User: A methionine sits in a loop of this target, with acidic residues nearby. How does the nanobody meet it?

The target, a carrier domain-containing protein from Lactobacillaceae: MMNHTLDFLKNKLLDLGIEEEEIQENSTLAELMLDSTEKVDITLAIKEEFGVTVSLDDDNLTLLKLAKIIDGGQKNE

The starting nanobody, numbered sequentially: DVQLVESGGGLVQPGGSLRLSCAASESISGIRAIAWYRQGPGEQRELVAVIWSSGGTRYADSVKGRFTISRDNAKNMVYLLMSNLRPEDTAVYYCNRGPNAPWGQGTQVTVSS

This is the structural model for those sequences.
Amino acid sequence: MMNHTLDFLKNKLLDLGIEEEEIQENSTLAELMLDSTEKVDITLAIKEEFGVTVSLDDDNLTLLKLAKIIDGGQKNE
Amino acid sequence: DVQLVESGGGLVQPGGSLRLSCAASESISGIRAIAWYRQGPGEQRELVAVIWSSGGTRYADSVKGRFTISRDNAKNMVYLLMSNLRPEDTAVYYCNRGPNAPWGQGTQVTVSS
């Protein structure tokens, strides 16, 4: 069973050129070595797909935690 | 996979400088990010500096203002220029594309007090 939000995030990271072995639920944004341009691109993609504005400034966020933030934001809208 | 080979380590006195080299087996122009890591005696490996293909850089707080990462795509090289070295900078230094990519042998830097 796949989480749609996690699947979206993984596909976006793959499109940015991040290697599949680096993309895990417990991967932090720091471990993914995202630059500022990539963070903006991901933030815009999340807004477009889910209607949610998120900050990627906390490098300790994991992909799983980010997905939960996105899903929680949709709930209030 | 691109192999990355570290070199340029050695013994230096506190306050000294050293430049590490990271030689790639293939072109690095298509590699989005390359980083230097270090592992001191009995410590976990830690990220030291990142350089992106865009030319952007980021440093750990412990090395800001003292270390400079750079890349030379024509030579397939990434460098770490270390200045004002301290005993706590003593470690094996590694370059890699991410924590889950294969690790090289590293290069030993020893700062003797």

Reply: The binder's V50 and W52, in CDR2, lie against that methionine, the target's M33, while CDR3 meets the target's E19, E21, E22 and E31. All structures and outcomes here are computed, not measured.

User: Every change is in the binder, starting with R32Y+P99A. R32, in CDR1, rests on the target's I18, hydrogen-bonds to the L32 and M33 backbone and forms a salt bridge with E38. P99, in CDR3, touches E31. Say whether this raises predicted binding.

Reply: It doesn't; it lowers it. No reliable pose emerges, and either change could be responsible.

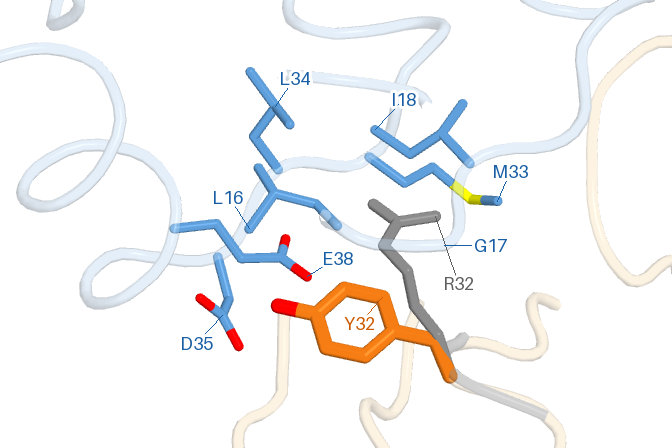
R32Y overlaid on the earlier pose near I18, M33 and E38, with the old side chain gray, the new orange and target residues blue. The close-ups each come from a single predicted structure, whose polar contacts are dashed; the discussion ignores those that don't recur across predictions.

User: In CDR3, G98 grazes the target's E22 and M33, and A101's backbone hydrogen-bonds to E22. Would G98Y+A101H make a poorer binder?

Reply: Yes, a poorer one is predicted, with an uncertain pose. Either larger side chain might crowd the loop.

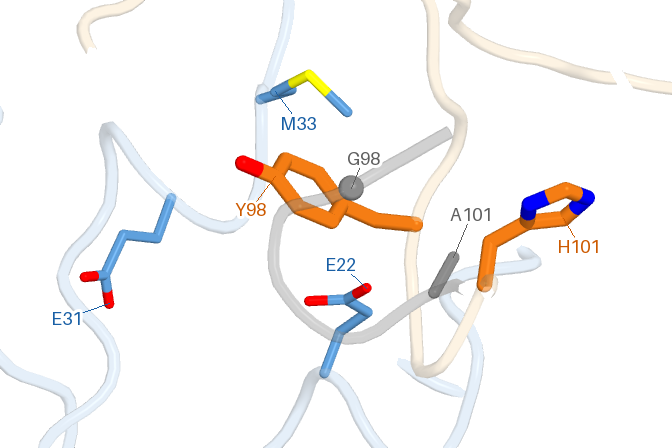
G98Y+A101H overlaid on the earlier pose near E22, E31 and M33.

User: R58, in CDR2, pairs with the target's D59 but sits near its positive K39. I need a binder at least as good as the working design. Does R58A+G98D clear that bar?

Reply: No, it is predicted to fall short, and its placement is unclear. Losing the salt bridge or adding acid near E22 could each hurt.

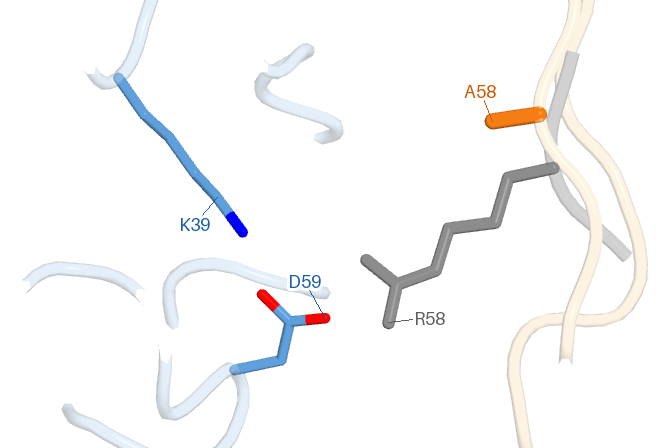
R58A with K39 and D59.

User: R32S+R58N replaces the arginines paired with the target's E38 and D59. Does predicted binding rise?

Reply: It drops, with no dependable pose. Shedding positive charge probably suits this acidic surface poorly.

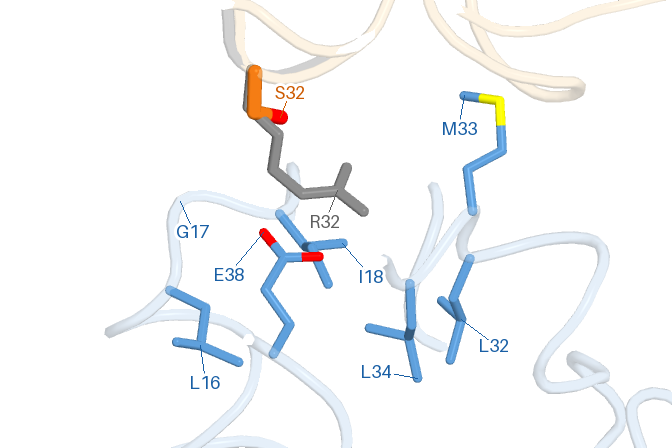
R32S overlaid on the earlier pose near I18, M33 and E38.

User: Suppose R32E+G98S alters E38's partner and the glycine beside E22. Would binding suffer?

Reply: Yes, in the prediction, and the pose is unresolved. Glutamate could repel E38, though the serine may contribute.

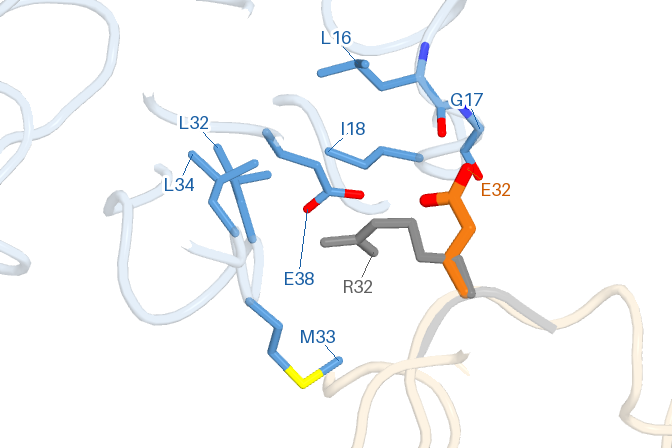
R32E overlaid on the earlier pose near I18, M33 and E38.

User: Take A101H alone, where alanine offers the target's E22 only a backbone bond. Does it clear the bar?

Reply: Yes, and predicted binding far surpasses it, making this the working design. H101 keeps that bond and both nestles against and hydrogen-bonds to E19, E21 and E22. Histidine's ability to donate hydrogen bonds likely suits these glutamates. The binder's N100 gives up a hydrogen bond to E22, and R58 is no longer close to K39. The earlier paired loss now points to G98Y.

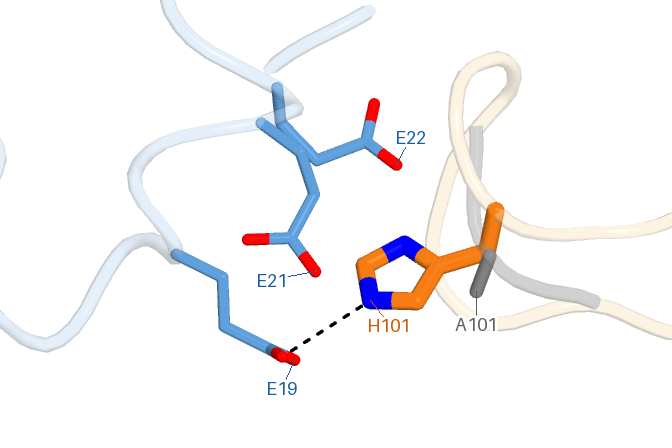
A101H with E19, E21 and E22.

User: R32 now also touches the target's G17, and V50 lies on M33. Say whether R32K+V50F raises predicted binding.

Reply: It doesn't; it lowers it sharply, leaving no trustworthy pose. Lysine may lose hydrogen bonds, or phenylalanine may be too bulky.

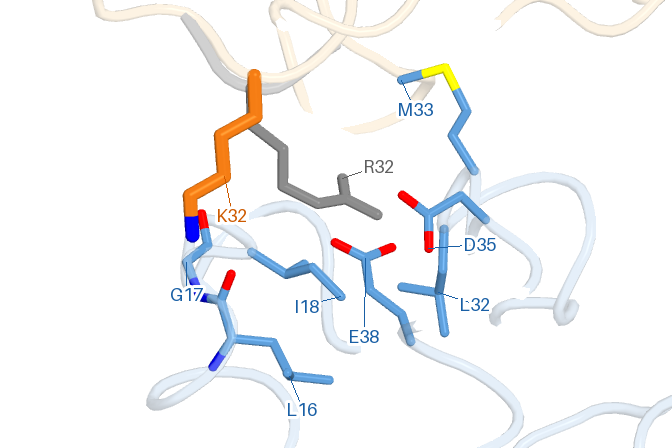
R32K overlaid on the earlier pose near I18, M33 and E38.

User: S29, in CDR1, has no lasting target contact, and V50 touches M33. Would S29A+V50I make a poorer binder?

Reply: No, a better one is predicted, and both changes join the working design. A29 likewise makes no lasting contact, while I50 still meets M33. Its extra carbon may fit the methionine more snugly, but the contacts don't show which change helps.

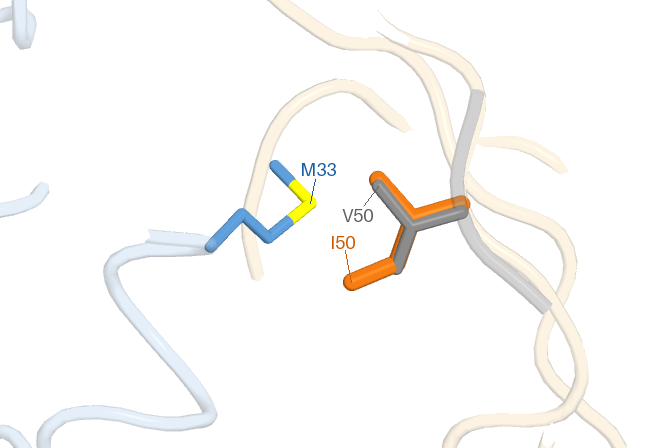
V50I with M33.

User: Does R32Y alone, replacing the arginine that spans the target's G17, I18, L32, M33 and E38, meet the working design's standard?

Reply: No, it falls far short in the prediction, without a credible pose. Tyrosine cannot form the salt bridge, and its ring may fit badly.

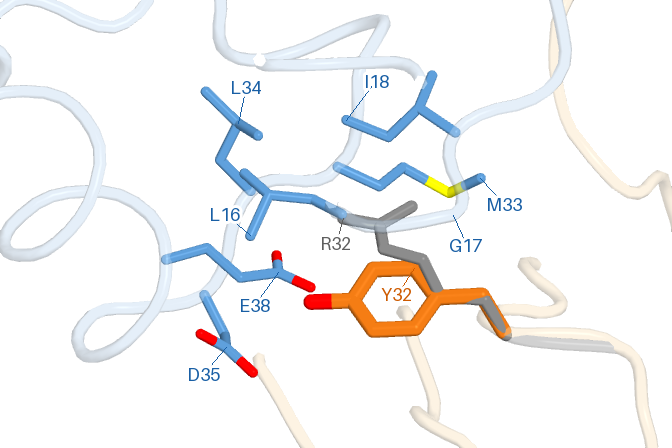
R32Y overlaid on the earlier pose near G17, I18 and E38.

User: R32K alone puts lysine into those same contacts. Does predicted binding improve?

Reply: No, it falls steeply. K32 keeps the E38 salt bridge but loses the backbone hydrogen bonds and the contact with G17 and I18. Charge alone seems insufficient: arginine's flat guanidinium group can lie against a surface while donating hydrogen bonds in several directions.

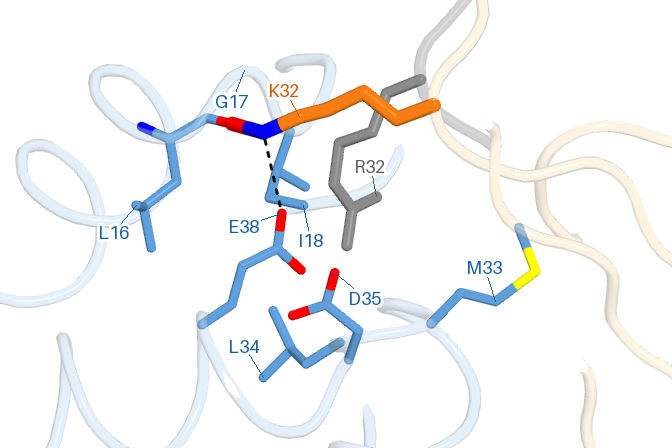
R32K with I18, M33 and E38.

User: Suppose R32N+R58N replaces the partners of the target's E38 and D59. Is the binder poorer?

Reply: Yes, it is predicted to be much poorer, with no settled pose. Short, neutral asparagine probably cannot span R32's contacts; R58N's share is unknown.

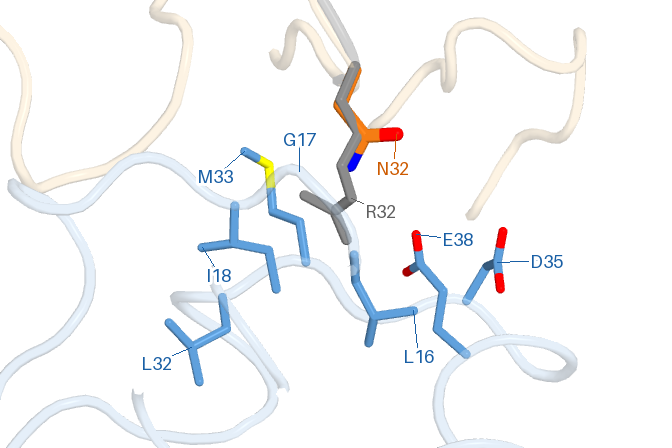
R32N overlaid on the earlier pose near I18, M33 and E38.

User: P99L replaces the proline resting on the target's E31. Does it clear the bar?

Reply: No, predicted binding falls far below it, and the pose is doubtful. Proline's rigid ring may hold CDR3 in shape.

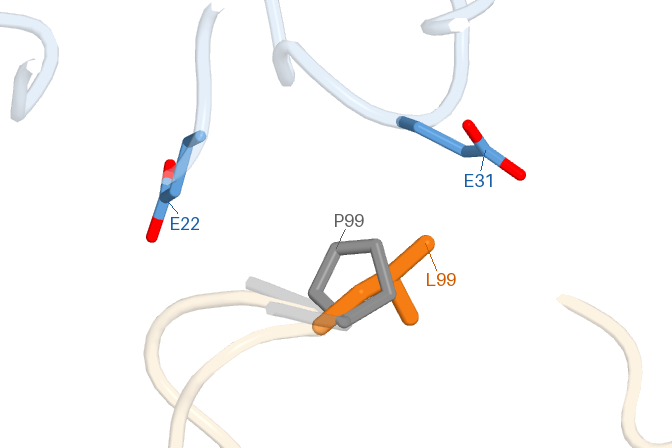
P99L with E22 and E31.

User: G98 brushes the target's E22 and M33, while N100 touches E22 and bonds to it through the backbone. Say whether G98D+N100K raises predicted binding.

Reply: It doesn't; it lowers it greatly, with no convincing placement. Every mutant replacing G98 has lost ground, hinting at tight space, though each carries another change.

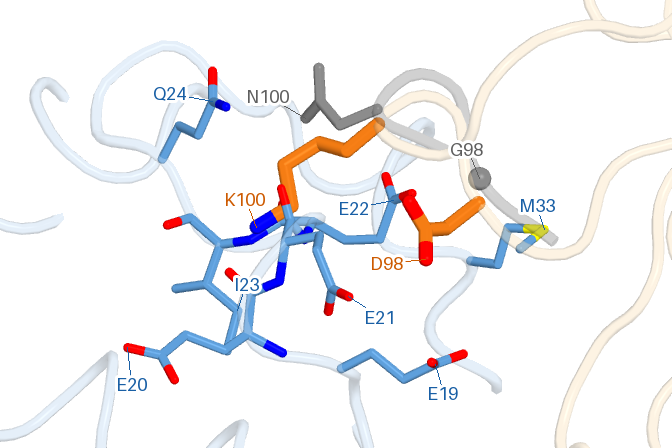
G98D+N100K overlaid on the earlier pose near E21, E22 and M33.

User: S54, in CDR2, has no stable target contact, and N100 lies against E22. Would S54Y+N100Y weaken binding?

Reply: No, it is predicted to strengthen it, and this becomes the working design. Y54 hydrogen-bonds to the target's D35. Y100 keeps the backbone bond to E22 and spreads across E22, Q24 and S27. Tyrosine's reach and broad ring plausibly help, but the credit cannot be divided.

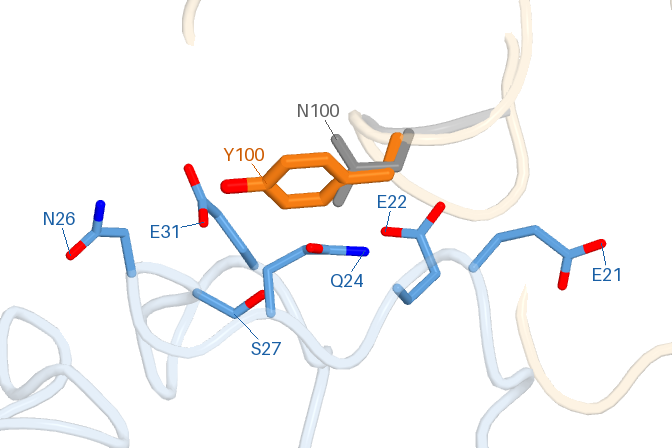
N100Y with E22, Q24 and S27.

User: Y100D replaces that ring on E22, Q24 and S27. Is the mutant at least as good?

Reply: No, it is predicted to be far weaker, with an undetermined pose. Aspartate offers less surface and probably repels E22.

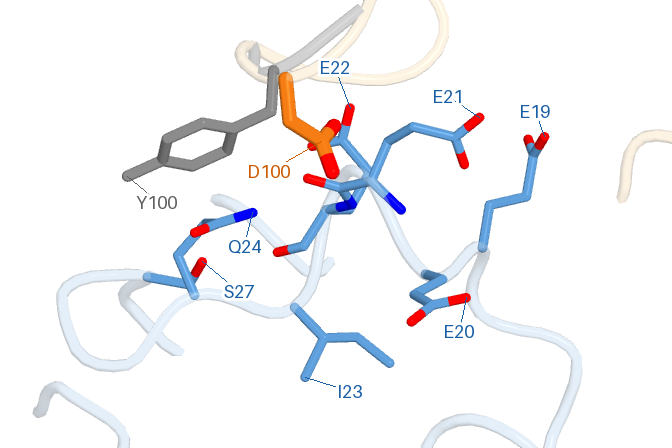
Y100D overlaid on the earlier pose near E22, Q24 and S27.

User: R32W+Y100R changes the arginine paired with the target's E38 and the tyrosine on E22. Does predicted binding rise?

Reply: It drops heavily, and no firm pose appears. Losing R32 could explain that, so arginine at 100 cannot be judged separately.

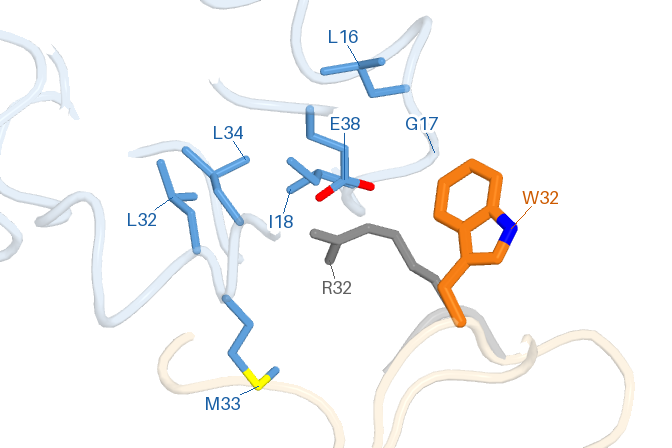
R32W overlaid on the earlier pose near I18, M33 and E38.

User: Which design comes out best, and what does this target want?

Reply: The best carries S29A+V50I+S54Y+N100Y+A101H. It is predicted to bind far better than the start, with moderate confidence in its interface.

Its sequence: DVQLVESGGGLVQPGGSLRLSCAASESIAGIRAIAWYRQGPGEQRELVAIIWSYGGTRYADSVKGRFTISRDNAKNMVYLLMSNLRPEDTAVYYCNRGPYHPWGQGTQVTVSS

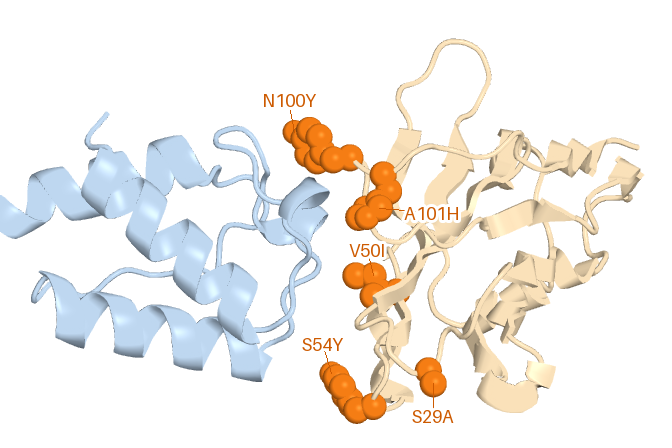
The final complex, target pale blue and binder pale orange, with changed side chains as orange spheres.

The predictions favor arginine at binder position 32, reaching both the target's E38 and its L32 and M33 backbone. Around the target's M33 they favor nonpolar contact from A33, I50 and W52, though only position 50 is varied.

In CDR3 they favor histidine at 101 among the glutamates, the clearest single gain, and proline at 99. R97, never varied, pairs with E19. Tyrosines at 54 and 100 are favored together, reaching D35 and the patch around Q24. R58's value is unsettled, since it ends near K39 without its D59 salt bridge.

The predictions argue against replacing R32, even with lysine, against leucine at 99 or aspartate at 100, and, more tentatively, against any side chain at G98.